# Minibinder substitutions against a Ferrovibrio PAS domain

A phenylalanine on a short helical stretch stands out in this binding site, where nonpolar strand residues lie among polar loops. It belongs to the target, a PAS domain-containing protein from Ferrovibrio. All structures here are computed, so every effect on binding is a prediction rather than a measurement.

Target sequence: MSDMHNDTPSPHPAATALQVKGYEELPLSALQHYPMLARCHAAWLQARLGDRLPAVVAVEALPAEVLPYTMLLDYLPAQRDVRVRLAGNYVGERTSEDEGGRRLGNFFNAHDADIVFTSMELVATTRQASLARRSYVSLEGNQLSYVRLILPLSADGSTVTGFFKTIEPATLVKQPVA

Starting binder, 70 residues: MRFFDWDNPENYTPLEQLMAYTMVYYVRHREAPDVDEMTEKFKKIFPGYSEEEIRELVEDAREIVAALFF

Predicted structure:
Amino acid sequence: MSDMHNDTPSPHPAATALQVKGYEELPLSALQHYPMLARCHAAWLQARLGDRLPAVVAVEALPAEVLPYTMLLDYLPAQRDVRVRLAGNYVGERTSEDEGGRRLGNFFNAHDADIVFTSMELVATTRQASLARRSYVSLEGNQLSYVRLILPLSADGSTVTGFFKTIEPATLVKQPVA
Amino acid sequence: MRFFDWDNPENYTPLEQLMAYTMVYYVRHREAPDVDEMTEKFKKIFPGYSEEEIRELVEDAREIVAALFF
């Protein structure tokens, strides 16, 4: 078997993944309607020291209901990329031999990856929490939508180095596209 | 304390457990777990569920986790 130059393209994960369908930025005052996200936002505010961004949000300060939906993300602006990292010690020290986690190109085609990066870049630039309703169409033809919160994180208090992202679980809706 | 408490999985629904597994798998392997492999694995863990019920939950977990990366 010497065929080492098979031209069969491998499906990119993004080619088999979700397609971005909708986005609606919400004012932070809308948190009054999303109690689990409001608690996450409050925990993030309490973790700040004045204007300084927190490095982490303490898990014990979060509602347990959001934990299954929660992502930690690394901000990689030099590469125009974001890397998914799960809860601290599982990802960073035990499982990441290739510098930890997955990049945007593993989830999205180039167009959608740029959309996602731009959303994260805005959060990093403003240093403000971002609340939005998002929707996607899955490979199975289902529409998925939810309200999500992104909170910027900083290892040094000023430069954004990562994000905490989660959703309001009661807003997660999956239904067939007619 | 970790985001998902792996020492007390019974505190989570089967879907939440499958979501946690899927998130970890994706980070470690740079791909979604295979539906058939995942279904076989969790068949033994969720004894009150039929294979088809577990497969449906596995597919749900995969779709939801993919959507959560945004």

The binder meets the target through its N-terminal loop, first helix, third helix and final residue. Each step makes substitutions in the template, the best binder so far, and is compared with it.

## Step 1: Val27 to Leu

With Val27 changed to Leu, the design ranks higher and becomes the template. Valine, on the first helix, touches the target's Leu86. Leucine keeps that contact and adds Val84 and Arg102, so its extra reach probably covers more of this largely nonpolar patch.

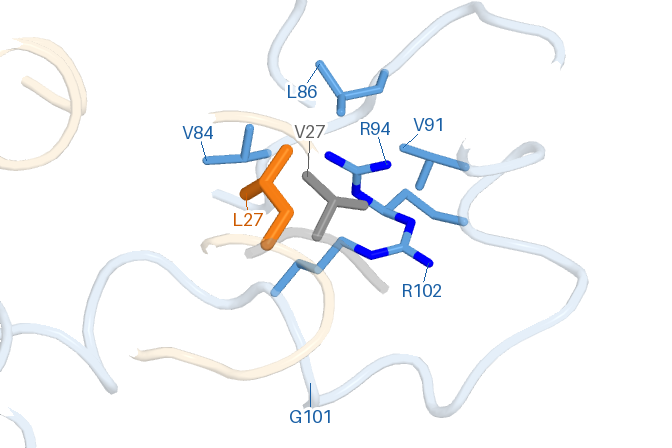
Val27 to Leu near target Val84, Leu86 and Arg102, with the old side chain gray, the new one orange and target residues blue. In every panel, a dashed line is a polar contact in that particular model; some don't hold up in repeat predictions, and the text doesn't count them.

## Step 2: Arg2 to Asn, Glu31 to Lys

Changing Arg2 to Asn and Glu31 to Lys makes the modelled interface deteriorate, and neither is kept. Both residues at position 2 only graze the target loop around Gly88. Glu31 has no lasting partner, and lysine merely brushes the target's Pro13. Such faint contacts leave the decline unexplained.

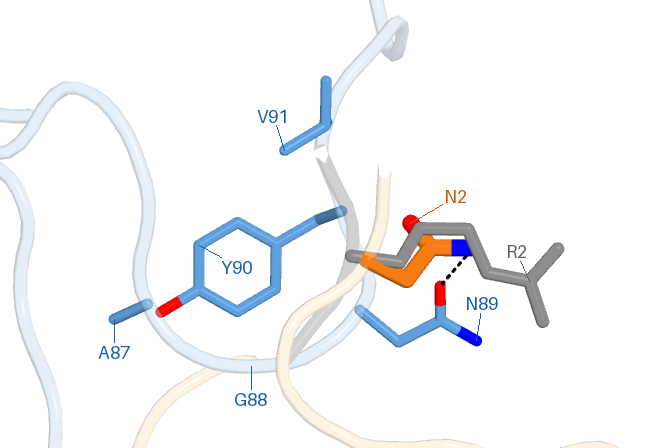
Arg2 to Asn near target Gly88, Asn89 and Tyr90.

## Step 3: Met1 to Gln, Glu16 to Asp, Glu63 to Met

Together, Met1 to Gln, Glu16 to Asp and Glu63 to Met rank far lower and are discarded. In the template, these positions contact the target's Val59, Pro68 and Ser138, respectively. Methionine cannot reproduce Glu63's hydrogen bond to Ser138, which may matter, but the variant cannot be placed reliably and no single cause emerges.

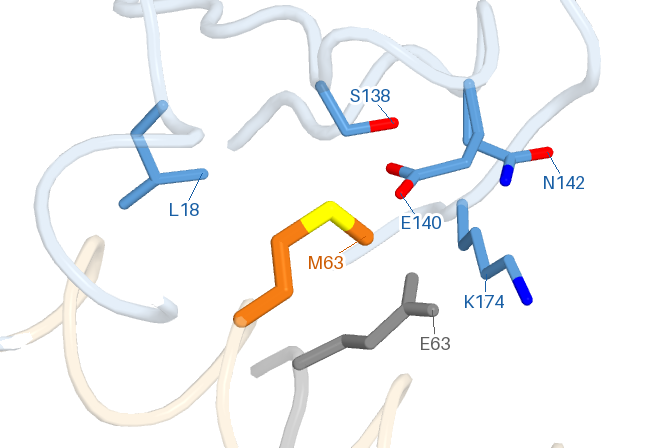
Glu63 to Met near target Ser138, Glu140 and Lys174.

## Step 4: Phe69 to Met

Phe69 to Met is predicted to stabilize the complex and joins the template. Both side chains, at the end of the third helix, lie against the target's Met71, Val84 and Phe107. Flexible methionine may fit there more easily than a rigid ring. Nearby, the binder's Ala66 gains contact with Phe107.

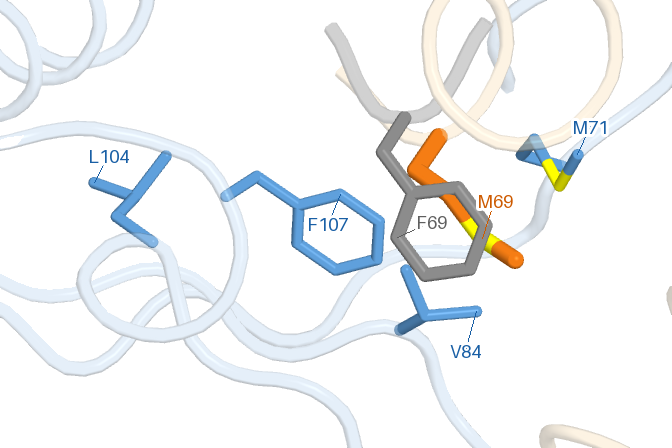
Phe69 to Met near target Met71, Val84 and Phe107.

## Step 5: Phe70 to Trp

The modelled interface deteriorates sharply when Phe70 becomes Trp, so phenylalanine stays. This terminal residue occupies a pocket lined by the target's Leu73, Val82, Val84, Leu104, Phe107 and Phe108. Tryptophan retains most partners and the backbone hydrogen bond to Tyr136, but trades Leu73 for Val116. Its larger ring probably fits the pocket poorly.

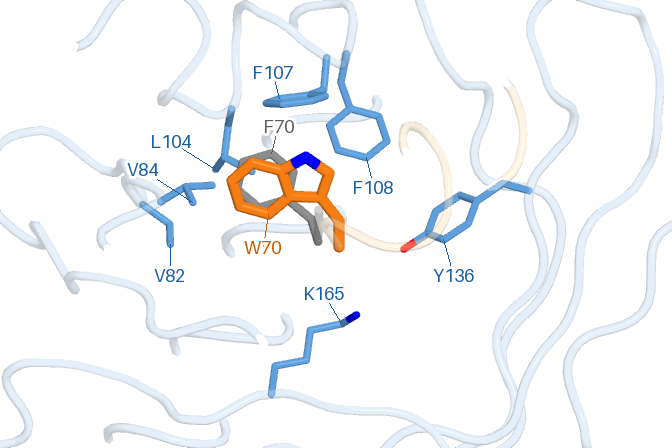
Phe70 to Trp near target Val82, Leu104, Phe107 and Phe108.

## Step 6: Arg2 to Phe, Phe3 to Leu, Arg30 to Gly

Combining Arg2 to Phe, Phe3 to Leu and Arg30 to Gly yields a design that ranks higher, and all three carry forward. Position 2 gives up the target's Tyr90, while position 3 keeps Val59, Leu67 and Thr70 but loses Leu72 and Tyr90. Glycine removes a positive charge beside the target's Arg102, plausibly easing repulsion. The binder also shifts, its Phe4 reaching the target's Pro68 and its Tyr12 hydrogen-bonding to the Ala64 backbone. Credit belongs to the set.

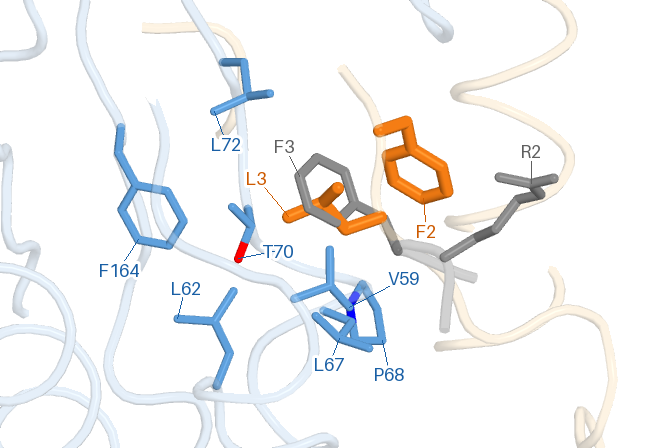
Phe3 to Leu and Arg2 to Phe near target Val59, Leu67 and Thr70.

## Step 7: Ala67 to Phe

Ala67 to Phe ranks far lower and is dropped. Alanine, on the third helix, rests against the target's Leu144 and makes a backbone hydrogen bond to Tyr146. Phenylalanine preserves both and adds Leu18, Tyr136 and Ser138, yet the binder's Leu3 and Tyr12 lose contacts. The ring may wedge the partners apart, a reminder that more local contact need not help.

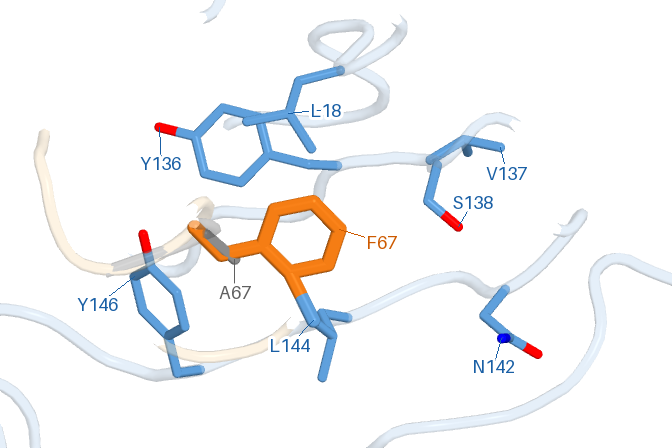
Ala67 to Phe near target Leu18, Tyr136, Ser138 and Leu144.

## Step 8: Met69 to Arg

Replacing Met69 with Arg is predicted to destabilize the complex severely, and methionine remains. Arginine still touches the target's Phe107 but loses Val84. A charge is probably costly in nonpolar surroundings that accommodate both phenylalanine and methionine.

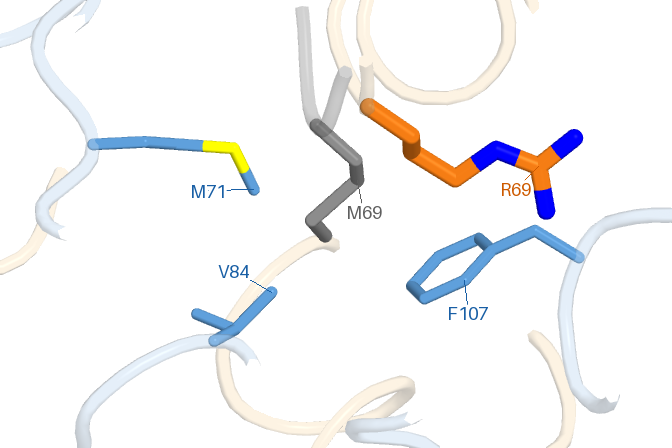
Met69 to Arg near target Met71, Val84 and Phe107.

## Step 9: Leu18 to Ile, Ala66 to Leu

The modelled interface improves with Leu18 to Ile and Ala66 to Leu, and the template takes both. Binder position 18 has no persistent target contact either way. Position 66 loses the target's Thr16 but stays on Phe107, whose ring leucine may cover better. That is an attractive explanation, though neither substitution is tested alone.

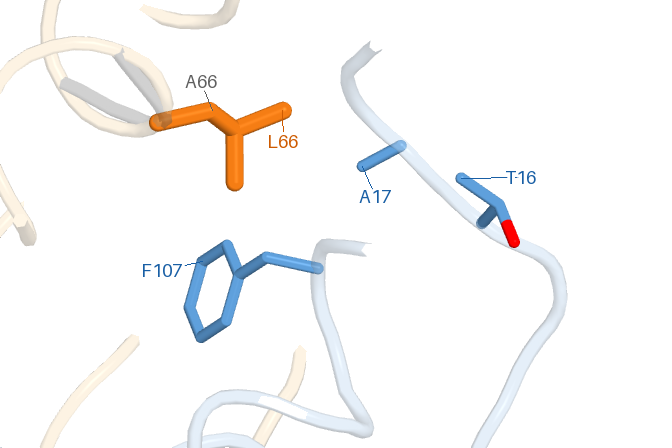
Ala66 to Leu near target Thr16, Ala17 and Phe107.

## Step 10: Met19 to Tyr

Turning Met19 into Tyr leaves the design ranking far lower, so the template stands. Both residues, on the first helix, contact the target's Tyr69. However, the binder's Tyr12 loses the target's Ala64, and Glu16 loses Pro68. The stiff ring may displace these neighbours.

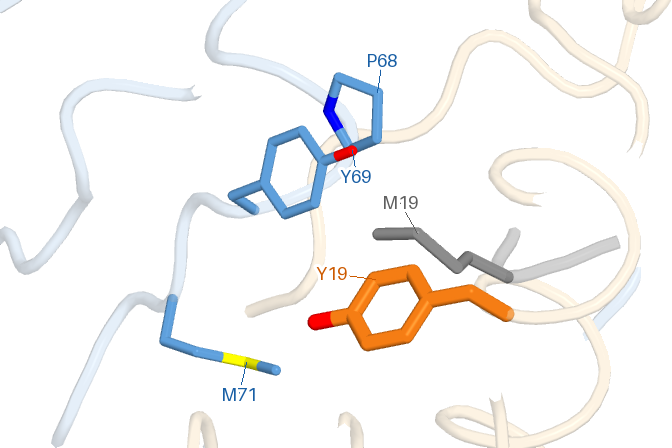
Met19 to Tyr near target Pro68, Tyr69 and Met71.

## Step 11: Val65 to Ala

Val65 to Ala ranks about the same and is not adopted. Neither side chain makes sustained contact with the target, which fits the neutral result despite small contact changes elsewhere.

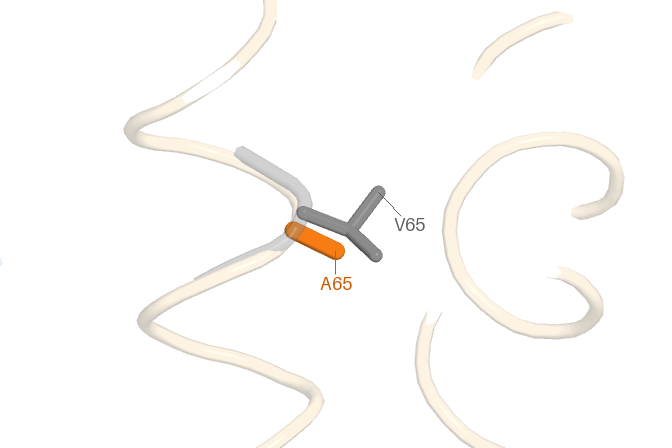
Val65 to Ala, with no target residue close enough to draw.

## Step 12: Leu3 to Phe, Tyr26 to Arg, Leu27 to Val

Leu3 to Phe, Tyr26 to Arg and Leu27 to Val are jointly predicted to destabilize the complex, and none is retained. Phenylalanine regains the target's Leu72, arginine replaces an aromatic ring against Phe107, and valine loses Val84. That last loss agrees with step 1, although the other substitutions may contribute.

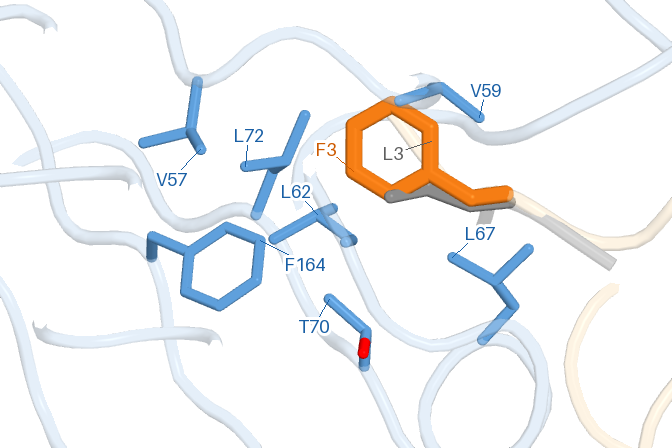
Leu3 to Phe near target Val59, Leu67, Thr70 and Leu72.

## Step 13: Glu59 to Gln, Leu66 to Asp

With Glu59 to Gln and Leu66 to Asp, the modelled interface deteriorates greatly, and the pair is set aside. Position 59 has no regular target partner in either form. Aspartate scarcely reaches the target's Phe107, where leucine sits firmly, making this short, charged residue the likelier cause.

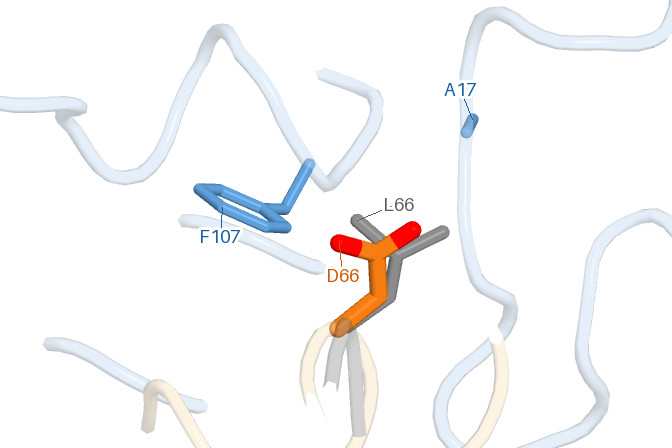
Leu66 to Asp near target Ala17 and Phe107.

## Step 14: Phe2 to Asp, Glu16 to Trp, Glu63 to Asp

The design carrying Phe2 to Asp, Glu16 to Trp and Glu63 to Asp ranks far lower and goes no further. Position 2 moves from the target's Pro68 to Val91. Tryptophan keeps a hydrogen bond to the target's Tyr69 but no longer nestles against it. Asp63 preserves hydrogen bonds to the target's Ser138 and Asn142 and a salt bridge to Lys174, yet packs less extensively. Any of these losses could matter.

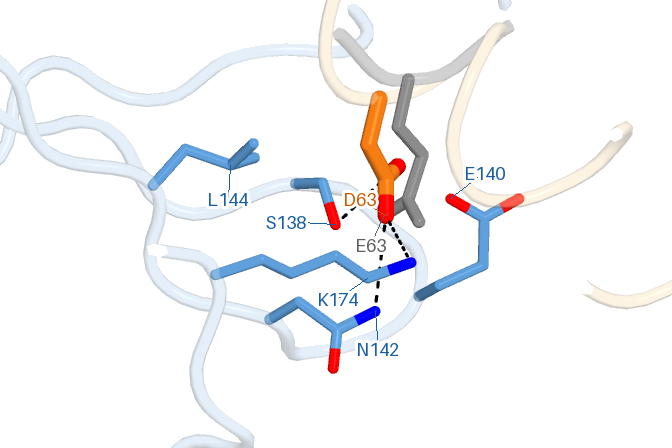
Glu63 to Asp near target Ser138, Asn142 and Lys174.

## Step 15: Leu66 to Tyr

Leu66 to Tyr is predicted to destabilize the complex strongly, so leucine stays. Tyrosine exchanges packing against the target's Phe107 for a hydrogen bond to its backbone, and reaches Leu18 and Phe108. Meanwhile, the binder's Ala67 and Met69 lose the target's Leu144 and Val84, suggesting that the bulk unseats the helix end.

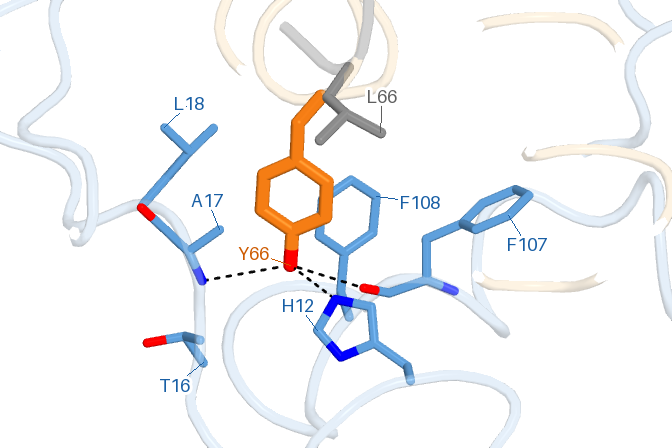
Leu66 to Tyr near target Leu18, Phe107 and Phe108.

## Step 16: Met1 to Gly

Changing Met1 to Gly leaves the ranking essentially level, and the template is unchanged. Methionine touches the target's Leu72 and Ala87 and makes backbone hydrogen bonds with Leu72 and Arg85. Glycine only skims Thr70 and Met71, so those terminal contacts appear dispensable.

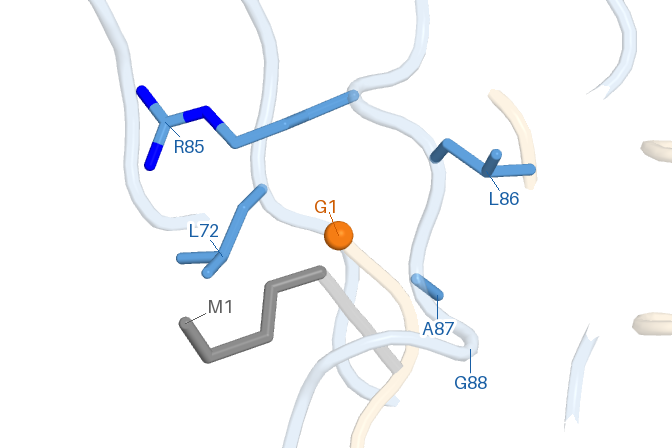
Met1 to Gly near target Leu72, Arg85 and Ala87.

## The final design

The template from step 9 is the best overall, ranking far higher than the start with a confidently predicted interface.

Final sequence: MFLFDWDNPENYTPLEQIMAYTMVYYLRHGEAPDVDEMTEKFKKIFPGYSEEEIRELVEDAREIVLALMF

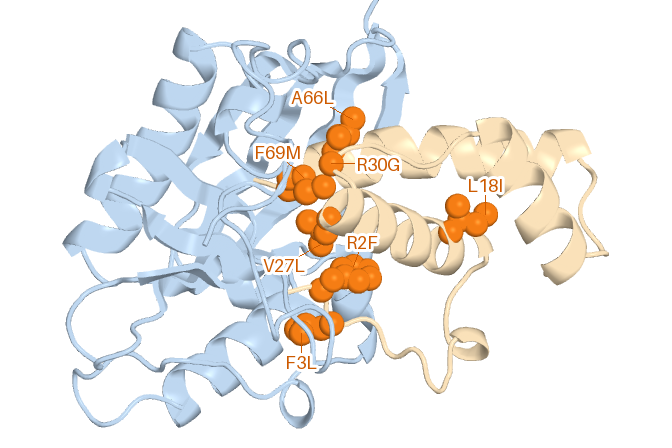
The final complex, with the target pale blue, the binder pale orange and side chains that differ from the start as orange spheres.

## What the target asks of a binder

The predictions favor a closely fitted, nonpolar C-terminal end: phenylalanine at 70 in the main pocket, flexible methionine at 69, small alanine at 67 and probably leucine at 66 against the target's Phe107. On the first helix, they favor leucine at 27 reaching the target's Val84 and methionine at 19 beside Tyr69.

Around this core, the binder's Glu63 bonds with the target's Ser138, Asn142 and Lys174, while Glu16 and the N-terminal loop hold the region around Pro68. These contacts seem worth preserving, as does the absence of positive charge at 30, though the evidence comes from combined substitutions. Positions 1 and 65 tolerate smaller residues. The models argue against tryptophan at 70, the rings tried at 19, 66 and 67, and charge at 69 and probably 66.